# A nanobody at the surface of elongation factor Tu

The target was elongation factor Tu from Pelagibius, possibly a single domain of it: MPQPTPDIEAEIRFLPTEEGGKNIPCRSGYFPNHDFGLPGSLNDARHSFPDVEEVRPGDTVRSEMTFLAPELQRGRLYEGFDFTVQEGNWIVGYGRVTKVLNPDLLQPVG

The starting binder was a nanobody of 124 residues: QVQLQESGGGLVQAGGSLRLSCTVSGRIDRFSRLGWFRQAAGKGREFVAAMLGIGDFTYHTDSVKGRFTISKDSAKNTMYLQMNSLKPEDTAVYYCAHGRIRGGGFTEENVDNWGQGTQVTVSS

This is the structural model for those sequences.
């Protein structure tokens, strides 16, 4: 089956282990929580890291992200949108949207 | 409560360099972002550069990319903006800014704390 088209592209910086980040690497298919600013809500999304086989703590990587519930982000996203990458309450990295690939999620201009 | 104090502004010739400093006091954690904004006469404050979290992830607005560099000295609780190849259009009051990362770009509307500003004037 072809892979679903990602919803967004983002730049992700994973915290180094010594700064409280993960102790182990991750790979495409990593499916953490994110804080996109919806009140009381973290949002799950699957990462694909097309440029690398493995992402280590401290890396900055390009990610193609697919939301579990993309309807929650409808009309909200834009290039330069900052978010956290989390496993529960544990912050493991930061992200910045670089492209909105699913046009339903794109914030209207006016 | 976060308090911010800028320094390092001044008058500089086009093509010159300045380094702005922002001394930060109060609680900064992994949910914070720090950055620089600027306000030219008669305009709103515009984003210049940010660092997310405890300082490893930075980005800059396109018009300063490659010329300005945001950095930090965590031991001194100080953030810097190194400004090279300055142009007259960089003339503005520069503000240090702090806000929580809560979804969305770092914009004037979602800054939680501002510094008082420092004037940068670039003459041709």
């Amino acid at each position: 089956m072809p892979q679903p088209t990602p919803d967004i592209e983002a730049e992700i910086r994973f915290l180094p282990t010594e700064e409280g980040g993960k102790n182990i690497p991750c790979r495409s298919g990593y499916f953490p929580n994110h804080d996109f600013g919806l009140p009381g809500s973290l949002n799950d999304a699957r990462h694909s890291f097309p440029d690398v086989e493995e992402v280590r703590p401290g890396d900055t990587v390009r990610s193609e992200m697919t939301f579990l519930a993309p309807e929650l982000q409808r009309g909200r996203l834009y290039e330069g949108f900052d978010f956290t990458v989390q496993e529960g309450n544990w912050i493991v990295g930061y992200g910045r949207v670089t492209k909105v690939l699913n046009p339903d999620l794109l914030q209207p201009v006016g | 409560q976060v308090q911010l104090q800028e320094s390092g502004g001044g008058l500089v010739q086009a093509g010159g360099s300045l380094r702005l400093s922002c001394t930060v006091s109060g609680r900064i954690d992994r949910f914070s972002r720090l950055g620089w904004f600027r306000q030219a006469a008669g305009k709103g404050r515009e984003f210049v550069a940010a660092m997310l979290g405890i300082g490893d992830f930075t980005y800059h607005t396109d018009s300063v990319k490659g010329r300005f560099t945001i950095s930090k000295d965590s031991a001194k609780n100080t953030m810097y903006l190194q400004m090279n190849s300055l142009k007259p259009e960089d003339t503005a009051v520069y503000y240090c800014a702090h806000g929580r990362i809560r979804g969305g770009g770092f914009t004037e509307e979602n800054v939680d704390n501002w510094g008082q500003g420092t004037q940068v004037t670039v003459s041709s």

The site consisted mostly of strands, with charged residues beside nonpolar ones. The binder's CDR1 loop reached target Ile91, Tyr94 and Asp82, CDR2 lay against the surface around target Arg13, Tyr94 and Arg96, and CDR3 ran alongside target Asp82 toward Tyr78.

Nothing was measured experimentally: all structures and binding effects were computed predictions. Numbering ran sequentially along each chain, without an antibody numbering scheme. Each design was made from, and compared with, the best binder so far, called the parent sequence.

## The CDR1 and CDR2 contact patches

What p.Phe31Tyr produced was tighter predicted binding. Binder Phe31 had rested against target Ile91. Tyrosine kept that contact, also packed against target Thr84, and formed hydrogen bonds with target Asp35 and Gln86. Its hydroxyl suited these polar neighbours and may have contributed, although gaining a contact does not show that it is needed. This design became the parent sequence.

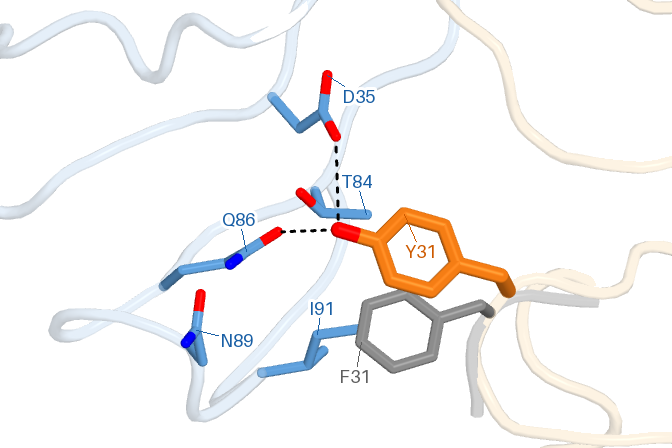
The p.Phe31Tyr change, with the old side chain gray, the new one orange, and target Asp35, Thr84, Gln86, Asn89 and Ile91 blue. These views use one predicted model apiece and draw its polar contacts as dashes; some don't hold up in repeat predictions, and the text doesn't count them.

The verdict on p.Gly53Tyr, p.Phe57Leu and p.Gly104Arg together was greatly reduced predicted binding. Binder Gly53 had grazed target Tyr94, Phe57 had covered target Glu11, Arg13, Tyr94, Gly95 and Arg96, and Gly104 had shared a backbone hydrogen bond with target Asp82. The new design could not be placed reliably on the target. Added bulk and a lost ring were both plausible causes, but this design could not separate them.

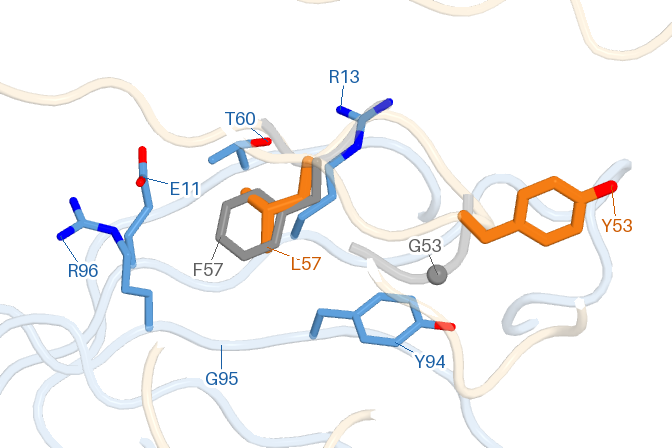
The p.Phe57Leu and p.Gly53Tyr changes laid onto the parent's pose, near target Glu11, Arg13, Tyr94 and Arg96.

According to the structural model, p.Tyr31Trp decreased binding. Tryptophan still leaned on target Ile91 but lost the hydrogen bonds to target Asp35 and Gln86 and the packing against Thr84. Its larger, fused rings may have fitted this patch awkwardly. The parent sequence kept Tyr31.

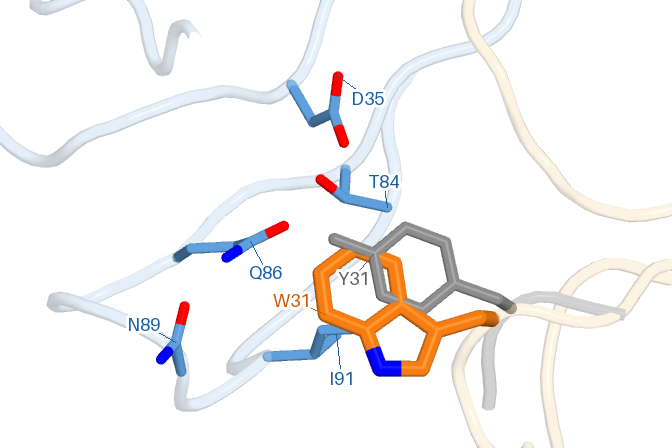
The p.Tyr31Trp change among target Asp35, Thr84, Gln86 and Ile91.

With p.Phe57Glu engineered into the binder, the target was predicted to find it a far looser partner. No dependable bound arrangement remained. Glutamate might have seemed a match for target Arg13 and Arg96, but it brought a like charge toward target Glu11 and lacked the flat surface that had spanned the patch. Losing that surface was a likely cause.

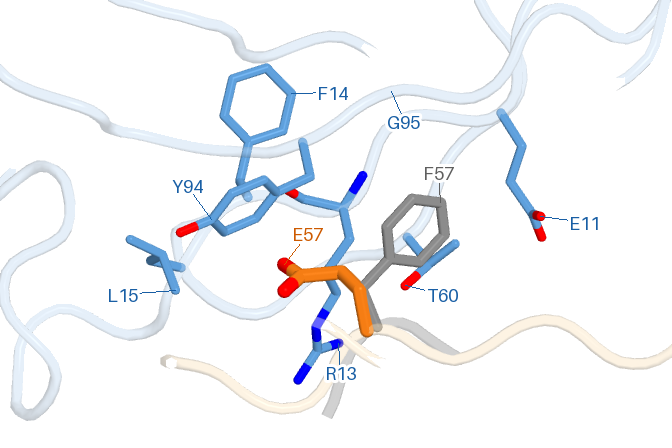
The p.Phe57Glu change laid onto the parent's pose, beside target Glu11, Arg13, Tyr94 and Gly95.

As for p.Thr58Pro, it weakened predicted affinity. Neither threonine nor proline at this binder position touched the target consistently, but the salt bridge between binder Asp56 and target Arg13 disappeared. Proline restricts the backbone, so it may have acted by shifting neighbouring residues. The parent sequence stayed as it was.

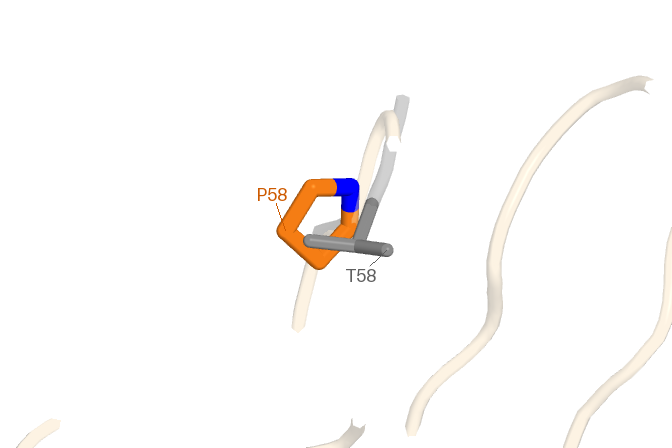
The p.Thr58Pro change, with no target residue near enough to draw.

What p.Phe57Ile produced was much weaker predicted binding. The broad contact with the target's Arg13, Tyr94 and Arg96 patch gave way to an uncertain placement of the whole binder. Isoleucine is hydrophobic but branches close to the backbone, which suggested that shape mattered here as well as nonpolar character.

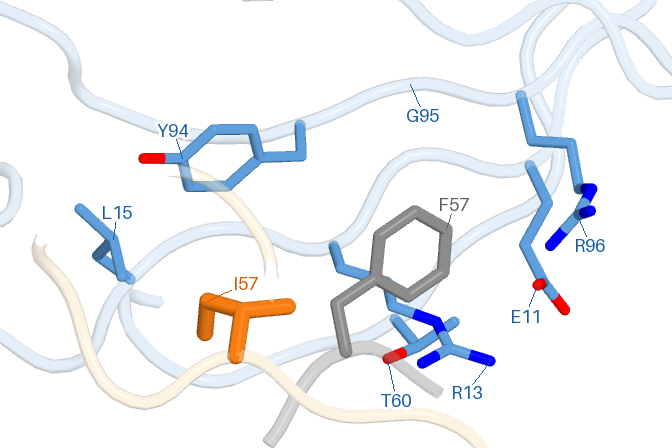
The p.Phe57Ile change near target Glu11, Arg13, Tyr94, Gly95 and Arg96.

## CDR3, CDR1 and the strand around target Asp82

The verdict on p.Gly103Tyr was sharply reduced predicted binding. Binder Gly103 had only brushed target Phe36, Gly37, Phe81 and Asp82, yet with tyrosine no convincing complex emerged. Light contact need not mean spare room: glycine may have allowed a close approach that a ring obstructed.

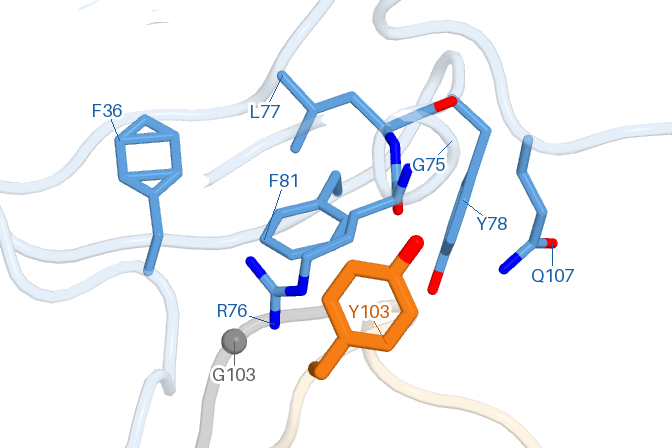
The p.Gly103Tyr change laid onto the parent's pose, near target Phe36, Arg76, Tyr78 and Phe81.

According to the model, p.Gly103Ile also decreased binding greatly. Glycine's light contacts again gave way to an unreliable placement. That both an aromatic and an aliphatic residue fared so badly pointed to limited space, or to a backbone shape that favors glycine.

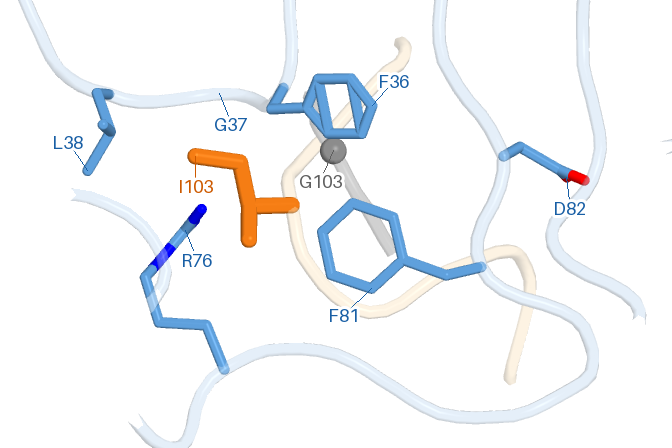
The p.Gly103Ile change laid onto the parent's pose, beside target Phe36, Gly37, Phe81 and Asp82.

With p.Tyr31Asn, p.Asp56Thr and p.Gly105His built in, the binder was predicted to be a far looser partner. Binder Asn31 retained only the packing against target Ile91. Binder Thr56 lay against target Arg13 and Leu15, removing a like charge near target Glu19 but giving up the salt bridge to Arg13.

Binder His105 kept the backbone hydrogen bond to target Tyr78, packed against that residue and hydrogen-bonded to the backbone of target Gly80, while binder Ile101 picked up contact with target Thr84. These additions apparently did not offset the costs, and no single change could be blamed.

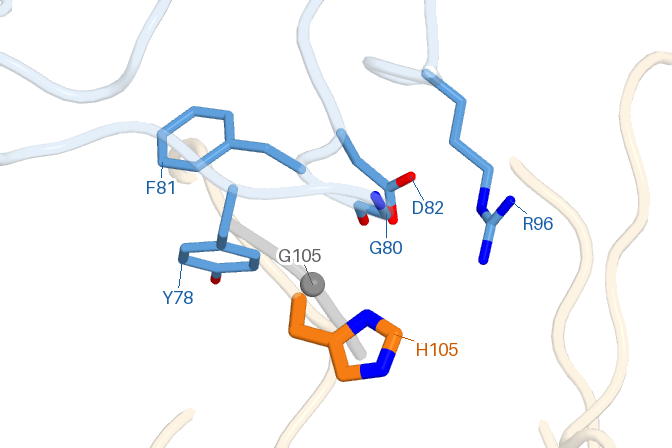
The p.Gly105His change beside target Tyr78, Gly80, Phe81, Asp82 and Arg96.

As for p.Arg102Thr, it left predicted affinity about as it was. Binder Arg102 had skimmed target Phe36 and Gly37, and threonine skimmed only Gly37. The long, charged side chain therefore seemed to contribute little. The change was not carried forward.

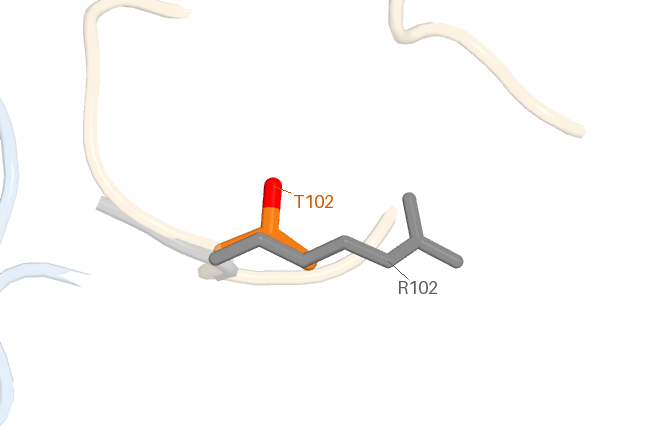
The p.Arg102Thr change, with no target residue close enough to show.

What p.Tyr31Val produced was essentially unaltered predicted binding. Valine lost the hydrogen bonds to target Asp35 and Gln86 and the packing on Thr84, and scarcely reached target Ile91. The contacts did not explain this tolerance, which cautioned against crediting tyrosine's earlier gain to hydrogen bonds alone. Tyr31 remained in the parent sequence.

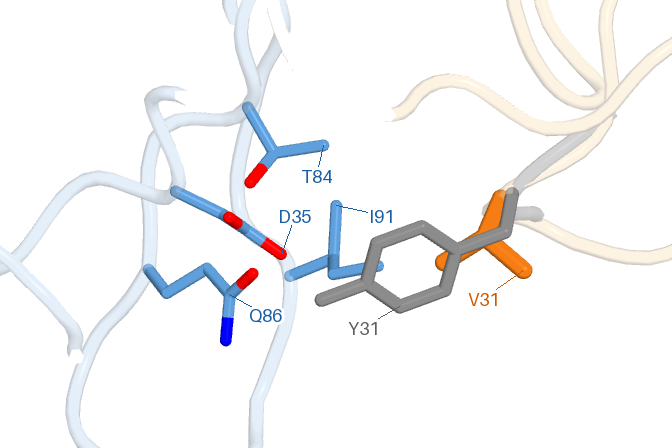
The p.Tyr31Val change near target Asp35, Thr84, Gln86 and Ile91.

The verdict on p.Arg33Leu was greatly reduced predicted binding. Binder Arg33 had formed a salt bridge with target Asp82, and with leucine the binder had no well-defined position. A shorter, uncharged side chain cannot pair with a carboxylate, so the bridge was probably an important anchor.

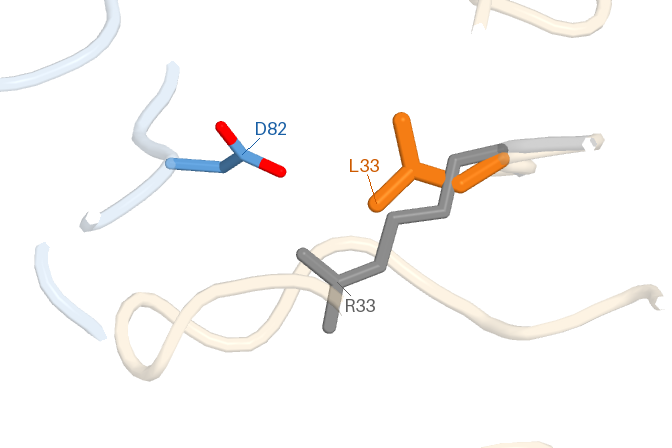
The p.Arg33Leu change laid onto the parent's pose, with target Asp82.

According to the structural model, p.Gly104Arg alone decreased binding severely. The backbone of binder Gly104 had hydrogen-bonded to that of target Asp82, whereas the arginine design gave no trustworthy complex. Backbone pairing draws chains close, and there may have been no room for a side chain, even one opposite in charge to Asp82.

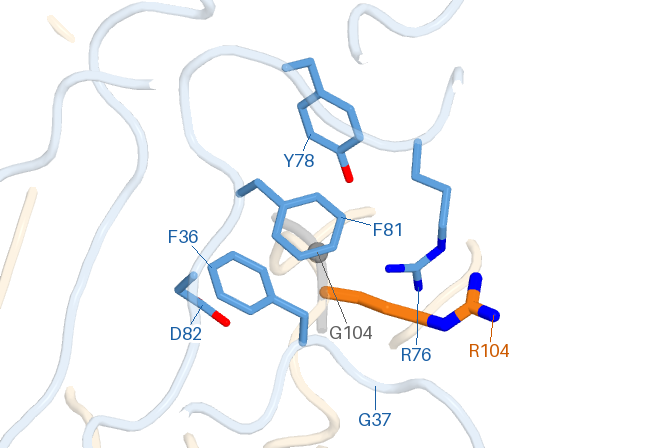
The p.Gly104Arg change among target Phe36, Arg76, Tyr78, Phe81 and Asp82.

With p.Tyr31Lys, p.Arg33Gly and p.Gly53Ser engineered in, the target was expected to find the binder a much looser partner. The replaced residues had contacted the target's Asp35 and Gln86 patch, Asp82 and, faintly, Tyr94, respectively. The new arrangement was too uncertain to interpret. Loss of the binder's Arg33 salt bridge was a reasonable suspect given the leucine result, but the other changes could have contributed.

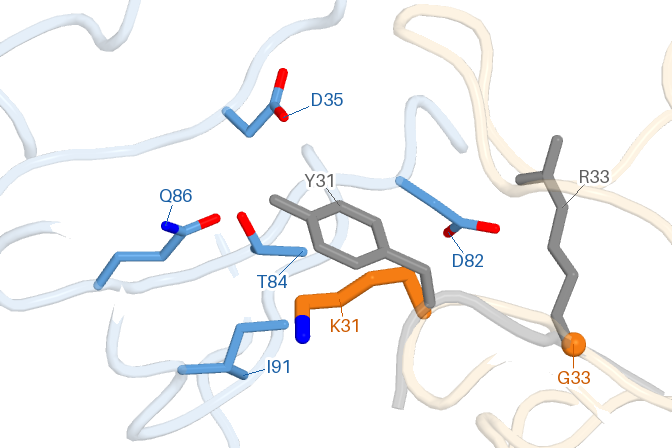
The p.Tyr31Lys and p.Arg33Gly changes laid onto the parent's pose, near target Asp35, Asp82, Gln86 and Ile91.

## The surface from target Arg13 to Arg96 and Asp82

As for p.Leu52Val, p.Gly53Ala and p.Thr58Pro, together they improved predicted affinity. Binder Val52 kept leucine's packing against target Tyr94 but not against Asp82. Binder Ala53 lost glycine's faint contact with Tyr94, and Pro58 now grazed target Arg96.

Nearby, the backbone of binder Gly55 gained a hydrogen bond to target Glu19, binder Asp56 exchanged its salt bridge with target Arg13 for a backbone hydrogen bond, and binder Tyr59 stopped packing against target Asp82. The pattern suggested that CDR2 had settled differently. Proline alone had been unfavorable, so the credit belonged to the combination, which became the parent sequence.

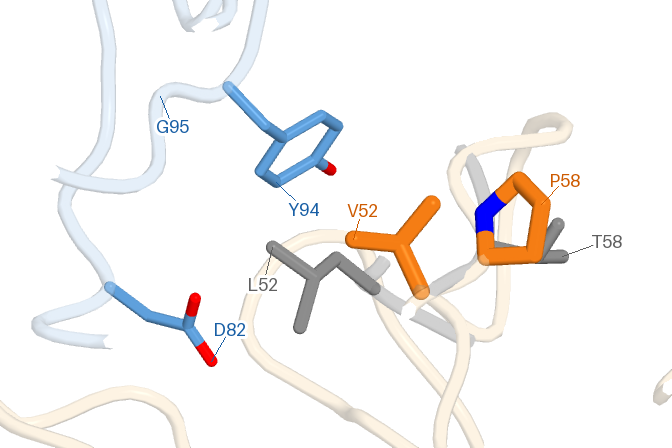
The p.Leu52Val and p.Thr58Pro changes with target Asp82, Tyr94 and Gly95.

What p.Asp56Asn produced was far weaker predicted binding. Asparagine lost the backbone hydrogen bond to target Arg13 and only brushed target Glu19. Binder Phe57 also slipped off target Glu11, Gly95 and Arg96 and met Leu15. Aspartate and asparagine are similar in size, so the negative charge may have helped to position the loop and its neighbouring ring.

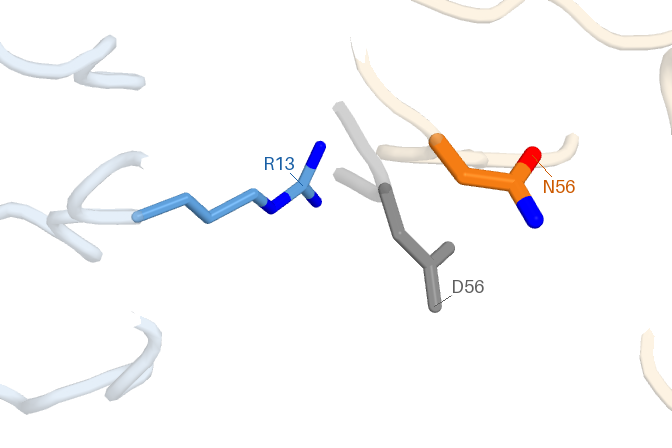
The p.Asp56Asn change beside target Arg13.

The verdict on p.Phe57Met was much reduced predicted binding. Methionine still packed against target Arg13, Tyr94 and Gly95, but no longer against Glu11 or Arg96. Like glutamate and isoleucine, this flexible chain apparently could not replace a broad, rigid ring.

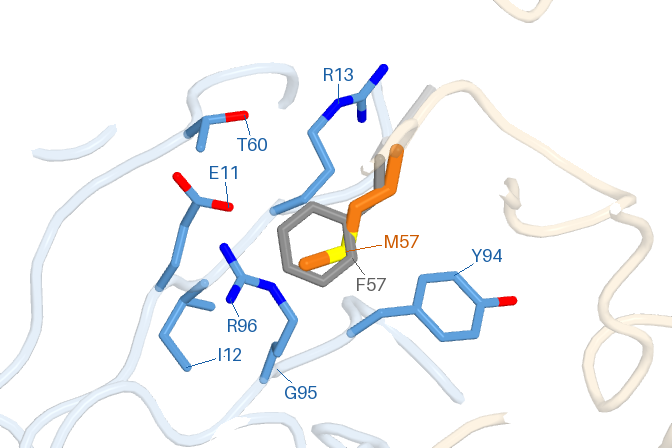
The p.Phe57Met change among target Glu11, Arg13, Tyr94, Gly95 and Arg96.

According to the model, p.Gly104Leu decreased binding greatly. Where glycine had paired with the backbone of target Asp82, leucine left the binder's placement unresolved. Its agreement with the arginine result suggested a problem of space or backbone geometry more than of charge.

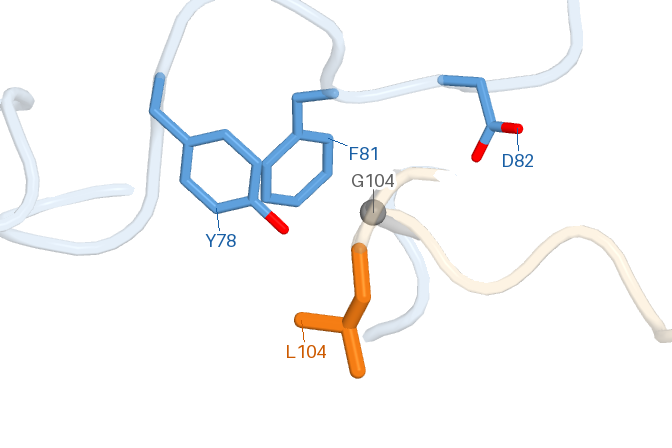
The p.Gly104Leu change near target Tyr78, Phe81 and Asp82.

With p.Tyr59His engineered into the binder, the target was predicted to find it a tighter partner. Binder Tyr59 had packed against target Arg96, and histidine preserved that contact while adding a hydrogen bond to the same residue. An unprotonated ring nitrogen can accept a hydrogen bond from arginine, which offered a plausible explanation. The change was kept.

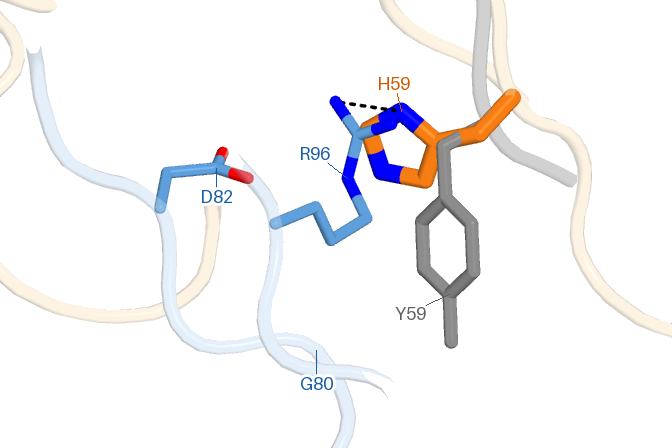
The p.Tyr59His change beside target Gly80, Asp82 and Arg96.

## The whole interface

The best design carried p.Phe31Tyr, p.Leu52Val, p.Gly53Ala, p.Thr58Pro and p.Tyr59His. It was predicted to bind far better than the starting nanobody, with a confidently modelled interface.

Its sequence was: QVQLQESGGGLVQAGGSLRLSCTVSGRIDRYSRLGWFRQAAGKGREFVAAMVAIGDFPHHTDSVKGRFTISKDSAKNTMYLQMNSLKPEDTAVYYCAHGRIRGGGFTEENVDNWGQGTQVTVSS

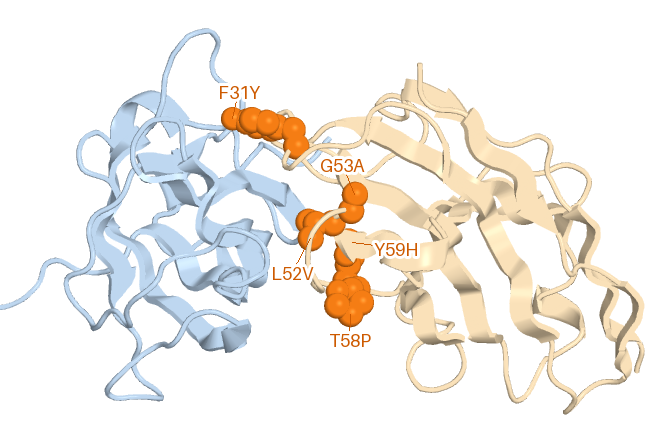
The final complex, with the target pale blue, the binder pale orange and side chains that differ from the start as orange spheres.

Around target Asp82, the predictions favored a binder with positively charged Arg33 for the salt bridge and glycines at 103 and 104 for a close backbone approach. Binder Ile101, never varied, supplied packing against target Asp82, Phe83 and Tyr94, and the backbone of binder Gly105 bonded to target Tyr78.

Across target Arg13, Tyr94 and Arg96, they favored the binder's aromatic Phe57, supported by acidic Asp56, hydrogen-bonding His59, and Val52, Ala53 and Pro58 taken as a set. At binder position 31, tyrosine matched the polar patch beside target Ile91, though valine did about as well, and position 102 tolerated threonine.

The predictions argued against bulky residues at binder positions 103 and 104, nonaromatic replacements at 57, removal of the charge at 33 or 56, tryptophan at 31, and proline at 58 without its accompanying CDR2 changes.